# An antibody Fv against a bacterial P-II protein

Let's begin with the surface the binder covers. Our target is a bacterial P-II family nitrogen regulator, and the site consists of one face of a helix, the loop leading into it, and the edges of nearby strands and a neighbouring helix. Aspartates and glutamates lie across it, interspersed with arginines and small nonpolar side chains.

Here is the target: MSMSEVKAFIHRNRVADVVSALNSAGFRNITVVDVQGILKALSNKEQDYSVDIGKKVVTEVKLELVCDNDARTAEAVEAIRDNAKTGRPSAGWIFVSDIHSSIEITN

And here is the starting Fv: VH: QVQLVQSGAEVKKPGSSVKVSCKASGYNIKYYATEWVRQAPGQGLEWMGIIVLIRGFTDYNQRFKGRVTITADESTSTAYMELSSLRSEDTAVYYCARSSPYGRPGLVLWGQGTLVTVSS VL: DIVMTQTPLSLSVTPGQPASISCRSSQSILTMLGNEYLHWYLQKPGQSPQLLIYEVSNRASGVPDRFSGSGSGTDFTLKISRVEAEDVGVYYCMQFLDNRGTFGQGTKLEIK

Structure prediction before any mutation:
Amino acid sequence: MSMSEVKAFIHRNRVADVVSALNSAGFRNITVVDVQGILKALSNKEQDYSVDIGKKVVTEVKLELVCDNDARTAEAVEAIRDNAKTGRPSAGWIFVSDIHSSIEITN
Amino acid sequence: QVQLVQSGAEVKKPGSSVKVSCKASGYNIKYYATEWVRQAPGQGLEWMGIIVLIRGFTDYNQRFKGRVTITADESTSTAYMELSSLRSEDTAVYYCARSSPYGRPGLVLWGQGTLVTVSS
Amino acid sequence: DIVMTQTPLSLSVTPGQPASISCRSSQSILTMLGNEYLHWYLQKPGQSPQLLIYEVSNRASGVPDRFSGSGSGTDFTLKISRVEAEDVGVYYCMQFLDNRGTFGQGTKLEIK
Repeated sequence: MSMSEVKAFIHRNRVADVVSALNSAGFRNITVVDVQGILKALSNKEQDYSVDIGKKVVTEVKLELVCDNDARTAEAVEAIRDNAKTGRPSAGWIFVSDIHSSIEITN
Repeated sequence: QVQLVQSGAEVKKPGSSVKVSCKASGYNIKYYATEWVRQAPGQGLEWMGIIVLIRGFTDYNQRFKGRVTITADESTSTAYMELSSLRSEDTAVYYCARSSPYGRPGLVLWGQGTLVTVSS
Repeated sequence: DIVMTQTPLSLSVTPGQPASISCRSSQSILTMLGNEYLHWYLQKPGQSPQLLIYEVSNRASGVPDRFSGSGSGTDFTLKISRVEAEDVGVYYCMQFLDNRGTFGQGTKLEIK
């Protein structure tokens, strides 16, 4: 099994471009999750914002997708990396994990 | 400009080794699979192996069983294929190739080919 | 250890007529995610191979729509609706399952 999971934490304002690039590359099963990140440099104002989640816009998004082989994994990583840049020194993270088994949920 | 440029033709004696280079321009080889394919005179295409740098992965066609080694050097943007214990049947054109940009599987970008002639 | 078998190995076609090339794999190449990495290449005389069709049925950039691919599982077909003189060369199918590729033997297409 050469399947892997690609997980990326990127800025919300980059999600549309990243998803578009992934779709153009033939990646169609993409999960997008709004996340409330607790950054190590959280101020008191940012902490108050995190307590009141339902009323505030979070700034990070988690993307998840599964890849059939290592070549596809590399392609997904490059599509995300190239399109998630914000102009800042750090614009997020990409993590890659091996998948040991997968099970389809059917009727 | 995005391209793969291979080293020049070589003439080798049986039992020796050859190392063909494949210089990638216009992209980062870390994020793309590079594959090697050969073609003996008048014959079909034969897949040799693959390297995927970001995954730390290589694999080879079992027909070559330990005679082929594929490597790459990110700093020079160059992939290499080394074939050892050469035989006359290894006379062929050797190609490097890469998948399409942004993950359309299939070898879209091909090097120009390197003729390796094995003769005594 | 997947063997790809092409038929026919040689094809002679009058310009304007259709052509069809079959490719059969020794086992299913369908992945757990439902993908089939079956590609078709054309090698024109004296040139490096070029991608025609990727993932069974998708035309590569710049490939005329007279080329089409179809199939699933173990049986795949490349069709040319109207053969032209520029289509001369050797056609290869290739599978790529689990990071390993295999080419078919090739089908030489000639113009009558």

Binder residues carry the prefix VH or VL, and numbering runs sequentially along each chain, with no antibody scheme applied. Every structure and outcome here is computed, and none is measured at the bench. We compare each mutant with the baseline, the best design up to that point, and carry its swaps forward only if it comes out ahead.

## Around the target's Asp70 and Asp82

Our first mutant pairs VH Tyr102Met with VL Asn99Lys, and it comes out far behind in the prediction. In the baseline, the tyrosine lies against the target's Glu78, Ala79 and Asp82 and hydrogen-bonds to Asp82, while the asparagine bonds to both the backbone and side chain of Asp70. The mutant cannot be placed reliably on the target, so we have no new contacts to read, and either swap could be responsible.

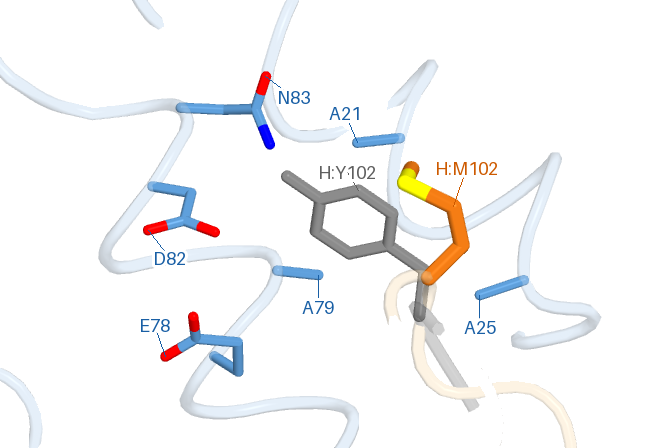
VH Tyr102Met near Glu78, Ala79 and Asp82, with the old side chain in gray, the new one in orange and target residues in blue. These views use one predicted model apiece and draw its polar contacts as dashes; the description keeps to bonds found in a majority of the models.

Next, VH Arg55Trp with VL Asn99Thr is predicted to weaken binding greatly. The arginine forms salt bridges with the target's Asp70 and Asp98 and rests against Thr73 and Val96. Tryptophan offers plenty of surface but no positive charge. No dependable complex emerges, plausibly because both swaps disturb partners of the same aspartate.

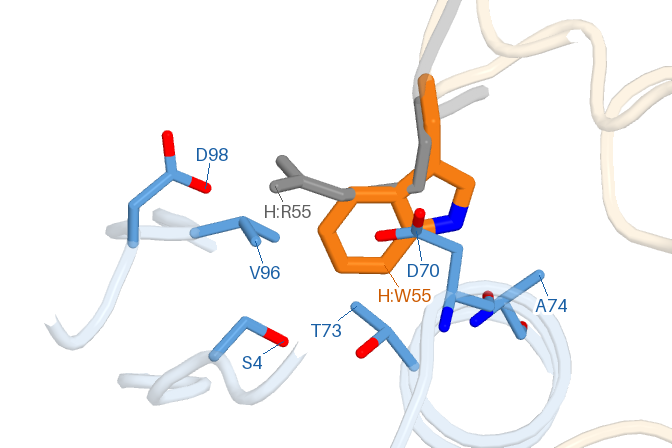
VH Arg55Trp, laid onto the earlier design's pose, beside target Asp70, Thr73, Val96 and Asp98.

Now take VL Asn99Ser alone: predicted affinity decreases. Asparagine's amide can both donate and accept hydrogen bonds, which suits the backbone and carboxylate of the target's Asp70. Serine is polar too, but shorter. Its position is uncertain, though a reasonable inference is that this spot needs the amide's reach and geometry.

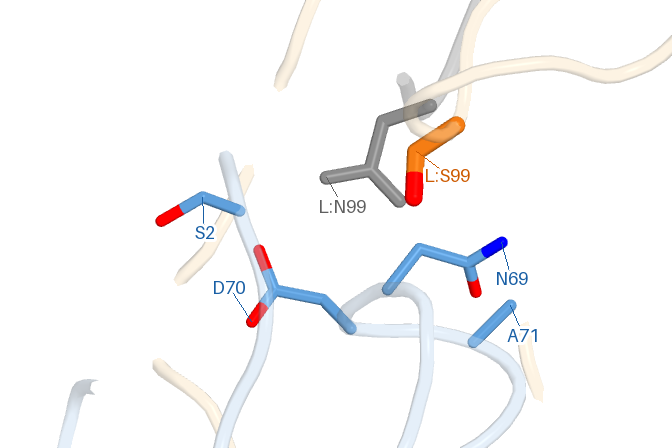
VL Asn99Ser beside target Asn69, Asp70 and Ala71.

Combining VH Tyr102Val with VL Thr31Arg is predicted to be very harmful. Valine cannot make tyrosine's hydrogen bond to the target's Asp82, and the threonine being replaced is hydrogen-bonded to Asp68. You might expect an arginine to welcome a nearby aspartate, but it may be too long for a site that fits threonine. Without a trustworthy structure, we cannot separate these effects.

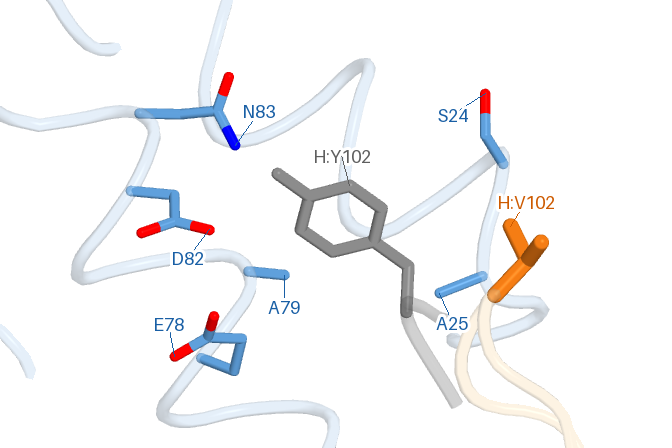
VH Tyr102Val with target Glu78, Ala79, Asp82 and Asn83.

With VH Arg55Tyr and VH Tyr102Trp, predicted affinity decreases sharply. Again the charge facing the target's Asp70 and Asp98 is gone, and a bulkier ring replaces the one beside Asp82. The binder finds no convincing placement. I suspect the missing salt bridges, although the tryptophan may contribute.

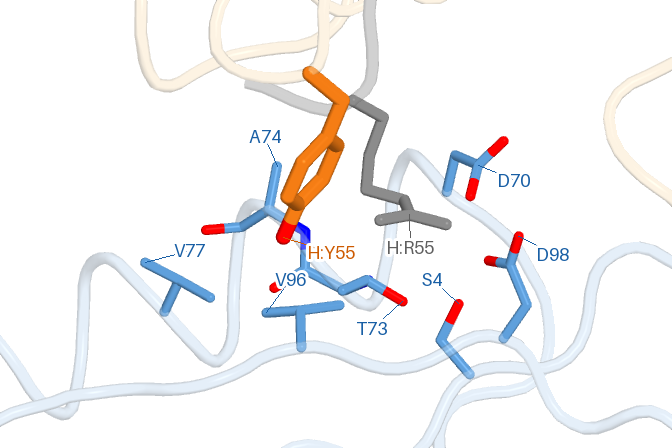
VH Arg55Tyr among target Asp70, Thr73, Val96 and Asp98.

## The helix face and the loop before it

The mutant carrying VH Ile54Tyr and VH Arg104His lands far behind in the prediction. The isoleucine sits on the target's Ala74 and Val77, a small nonpolar patch, whereas the arginine only grazes Ala25, Arg72 and Glu75. Tyrosine may be too large for that patch, but the mutant's geometry is unresolved and neither swap is tested alone.

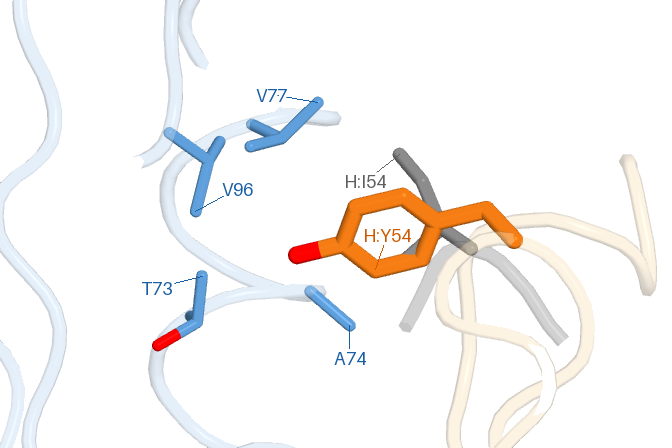
VH Ile54Tyr beside target Thr73, Ala74, Val77 and Val96.

VL Leu33Asp, a single swap, is predicted to weaken binding severely. Leucine nestles against the target's Met3, Val66, Cys67 and Asp68. Aspartate would remove that nonpolar cover and bring a negative charge close to Asp68. We get no reliable structure to check, but both effects are likely to be unfavorable.

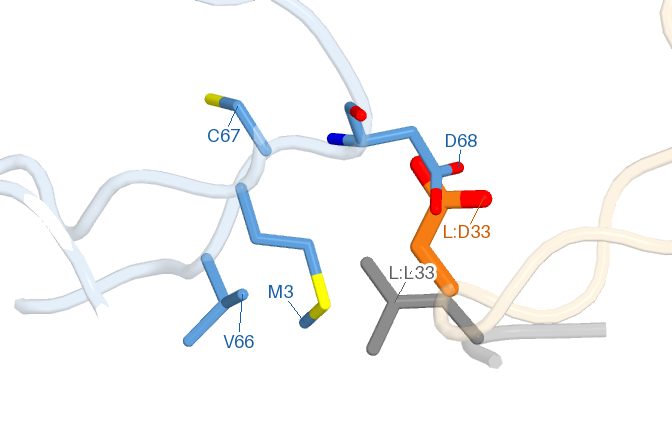
VL Leu33Asp, laid onto the earlier design's pose, with target Met3, Val66, Cys67 and Asp68.

What about VL Tyr37Ile together with VL Phe96Trp? Predicted affinity decreases by a wide margin. The tyrosine hydrogen-bonds to the target's Asp68 and leans on Arg72, while the phenylalanine just brushes Asn69 and Ala71. Isoleucine has no hydroxyl and tryptophan needs more room, so either could explain why this mutant has no well-defined position on the target.

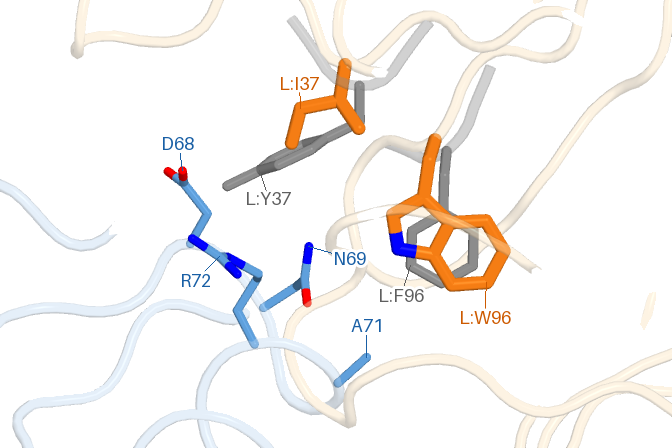
VL Tyr37Ile and VL Phe96Trp, laid onto the earlier design's pose, near target Asp68, Asn69, Ala71 and Arg72.

VH Tyr31Phe is predicted to be harmless, finishing about level with the baseline. Phenylalanine covers the same target residues as tyrosine, namely Val77, Glu78 and Arg81, which suggests that the ring does the work here and the hydroxyl is dispensable. Elsewhere, VL Met32 loses touch with the target's Met1. With no clear gain, the baseline keeps its tyrosine.

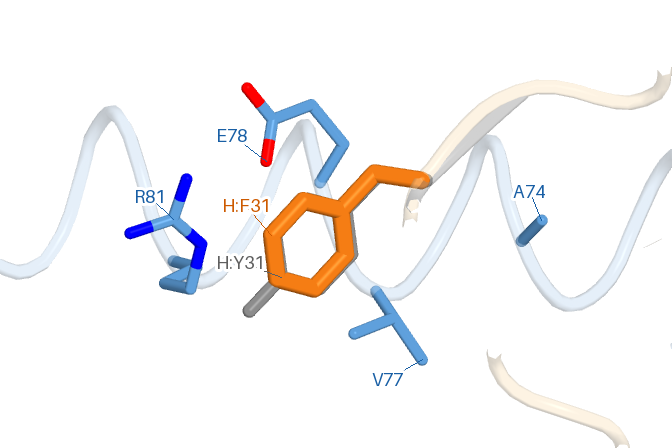
VH Tyr31Phe beside target Val77, Glu78 and Arg81.

Put VL Tyr37His together with VL Asn99Lys, and the mutant comes out far behind in the prediction. The original residues hydrogen-bond to the target's Asp68 and Asp70, respectively. Histidine is shorter than tyrosine, and lysine cannot reproduce an amide's bonding pattern. The complex is too uncertain to inspect, but adding positive charge near this acidic loop does not appear to replace well-placed hydrogen bonds.

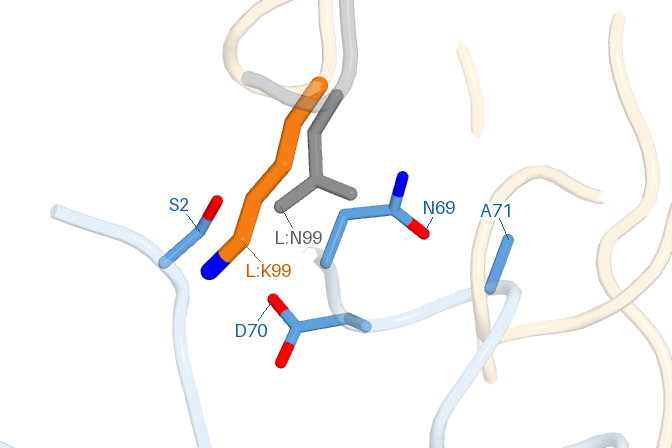
VL Asn99Lys, laid onto the earlier design's pose, with target Asn69, Asp70 and Ala71.

On its own, VH Arg55Ala is predicted to be very harmful. Alanine can neither form the salt bridges to the target's Asp70 and Asp98 nor match arginine's reach toward Thr73 and Val96, and no credible arrangement results. This mutant isolates the position. Since the large neutral replacements also fare badly, albeit in pairs, charge is probably a good part of what arginine supplies.

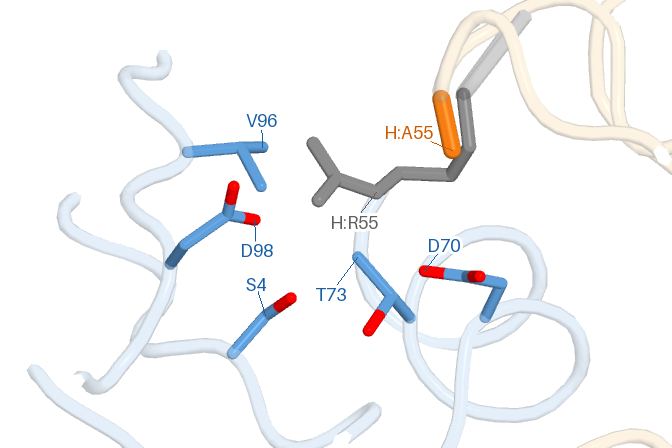
VH Arg55Ala with target Asp70, Thr73, Val96 and Asp98.

## CDR-H3 and the edges of the site

Now VH Tyr102Ser, which comes out ahead in the prediction. The tyrosine's contacts with the target's Glu78, Ala79 and Asp82 disappear, hydrogen bond included, and serine only skims Ala25. Across the interface, VL Phe96 and VL Asn99 settle against the target's Asn69, and VL Met32 trades the target's Met1 for the target's Ser102.

The local contacts don't explain the gain. Perhaps removing the ring lets the Fv seat itself a little differently. We carry VH Tyr102Ser forward as the new baseline.

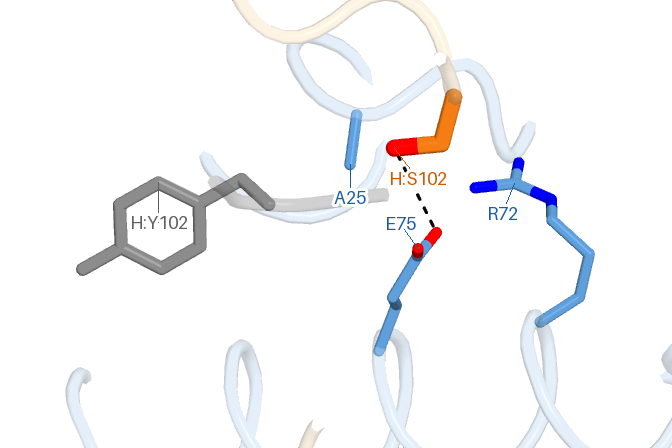
VH Tyr102Ser, with the old binder laid onto the new pose, near target Ala25, Arg72 and Glu75.

With VH Pro105Leu and VL Met32Arg, predicted affinity increases sharply. In the current baseline the proline has no consistent contact, whereas leucine lies against the target's Ala71, Arg72 and Glu75 and bonds to Glu75 through its backbone. Remember that proline lacks a backbone NH, so replacing it can supply a donor. The arginine keeps methionine's contacts with the target's Met3 and Ser102 and adds hydrogen bonds to that serine's backbone and side chain.

Other residues adjust too. VH Tyr32 gains a hydrogen bond to the target's Glu78, VH Val52 meets Ala71 and VH Pro101 meets Glu75, while some contacts lapse, including VH Tyr31 with the target's Val77 and VL Asp98 with its Ser2. We cannot divide the credit, and both swaps join the baseline.

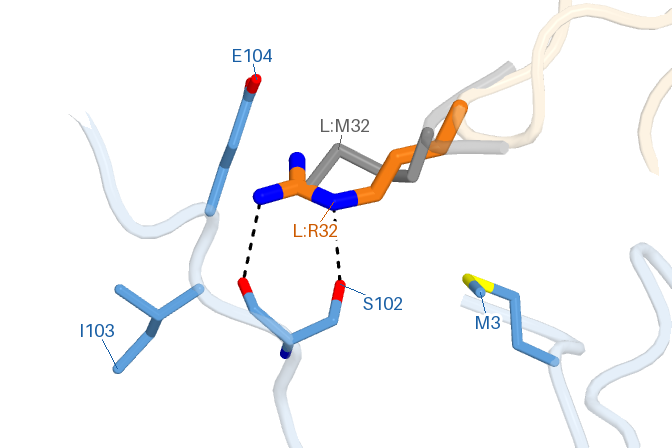
VL Met32Arg beside target Met3, Ser102, Ile103 and Glu104.

VH Arg104Asn with VL Arg32Ile is predicted to weaken binding. In this baseline, VH Arg104 bonds to the backbone of the target's Ser24 and Ala25, despite lying near the like charges of Arg28 and Arg72. Asparagine avoids that repulsion and hydrogen-bonds to Arg72, but gives up the backbone bonds. Isoleucine, meanwhile, loses the bonds to the target's Ser102 and makes only glancing contact. The combined losses seem to outweigh any electrostatic relief, so both arginines stay.

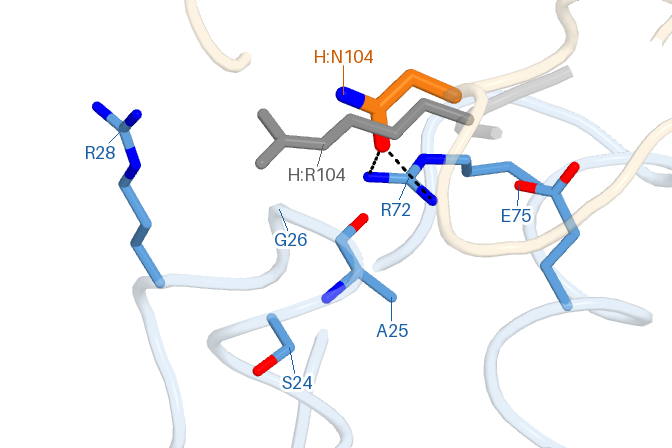
VH Arg104Asn among target Ser24, Ala25, Arg28 and Arg72.

The pairing of VH Ser100Arg and VH Leu105Tyr falls far behind in the prediction. The serine lightly touches the target's Glu75, and arginine finds no lasting partner in its place. Tyrosine retains leucine's contact with the target's Arg72 but loses Ala71 and Glu75, including the backbone hydrogen bond. VH Pro101 also comes away from Glu75 and Glu78, suggesting that the extra bulk of one or both swaps unseats CDR-H3.

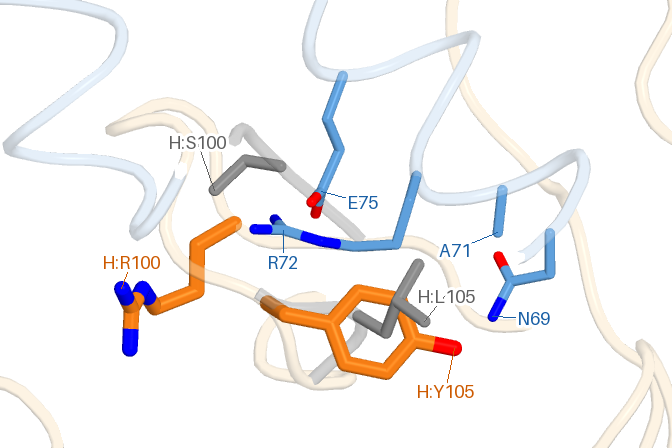
VH Leu105Tyr and VH Ser100Arg with target Asn69, Ala71, Arg72 and Glu75.

For VH Phe57Leu plus VL Arg32Ser, predicted affinity decreases steeply. The phenylalanine rests against the target's Asp70, and leucine lacks its broad, flat face. Serine is probably too short to make arginine's bonds to the target's Ser102. Both explanations remain tentative, since the swaps come together and the mutant cannot be positioned with confidence.

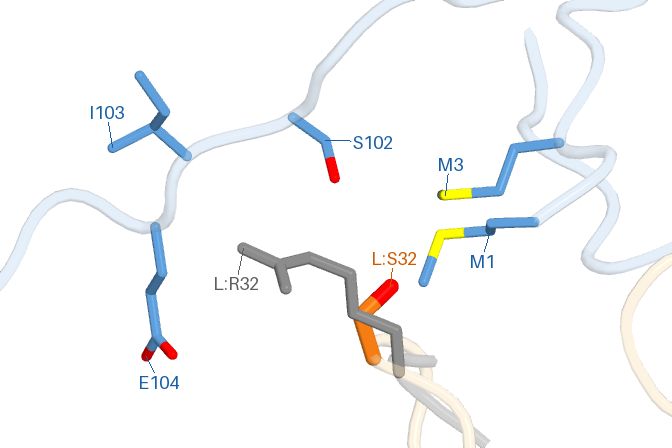
VL Arg32Ser near target Met3, Ser102, Ile103 and Glu104.

VH Ser99Pro with VH Ser102Tyr is predicted to strengthen binding. Proline gives up serine's hydrogen bond to the target's Glu75 and scarcely reaches that residue. The tyrosine, where serine only skims the target's Ala25, lies against Ala21, Ser24 and Ala25 and hydrogen-bonds to Asn83.

Notice that this is the residue we start with at VH position 102, now facing a different patch. The changed loop, perhaps stiffened by the new proline, may direct the ring there, although neither swap is isolated in this setting. Both are carried forward.

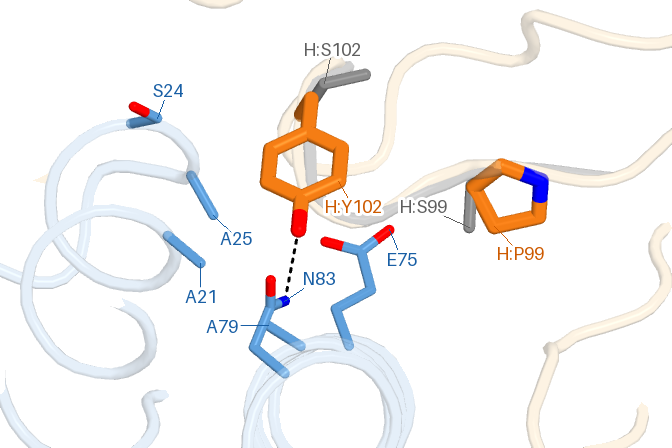
VH Ser102Tyr and VH Ser99Pro with target Ala21, Ser24, Ala25, Glu75 and Asn83.

## The whole interface

That mutant is the best of the series, far ahead of the start in the prediction, and its interface is modelled with confidence. Its net changes are VH Ser99Pro, VH Pro105Leu and VL Met32Arg.

Here is its sequence: VH: QVQLVQSGAEVKKPGSSVKVSCKASGYNIKYYATEWVRQAPGQGLEWMGIIVLIRGFTDYNQRFKGRVTITADESTSTAYMELSSLRSEDTAVYYCARPSPYGRLGLVLWGQGTLVTVSS VL: DIVMTQTPLSLSVTPGQPASISCRSSQSILTRLGNEYLHWYLQKPGQSPQLLIYEVSNRASGVPDRFSGSGSGTDFTLKISRVEAEDVGVYYCMQFLDNRGTFGQGTKLEIK

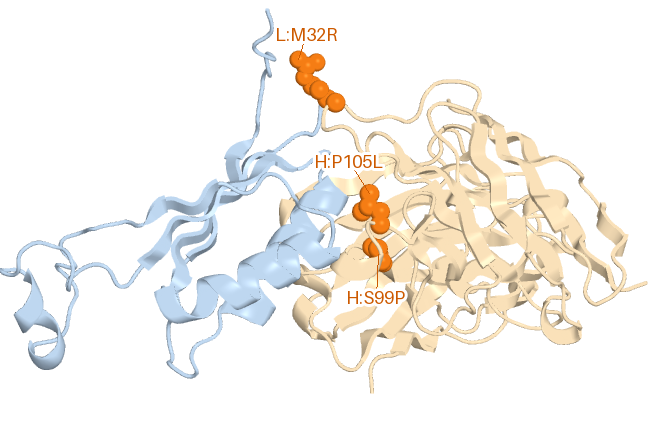
The whole final complex, with the target in pale blue, the binder in pale orange and the side chains that differ from the start as orange spheres.

So what does this target want? At its acidic centre, the predictions favor precisely placed polar partners: arginine at VH 55 to bridge the target's Asp70 and Asp98, and asparagine at VL 99 to hold the loop at Asp70. Beside them, they favor a nonpolar leucine at VL 33, over the target's Met3 and Val66. Single swaps support each of these choices. VL Thr31, VL Asn35 and VL Tyr37 supply hydrogen bonds to the target's Asp68, though their individual worth is untested.

Farther out, where the evidence comes mostly from paired swaps, the predictions favor aliphatic side chains at VH 54 and VH 105 against the helix, with a backbone NH at the latter for the target's Glu75. They also favor long hydrogen-bond donors at VL 32 and VH 104, and rings at VH 57 and VH 31, where the latter can be tyrosine or phenylalanine. At VH 102 the choice depends on the loop: serine in the starting context, and tyrosine when it can reach the target's Ala21 and Asn83.

What the predictions discourage is removing the charge at VH 55, putting an acid at VL 33, changing the reach of the side chains that bond to the target's Asp68 and Asp70, and crowding the helix with larger residues.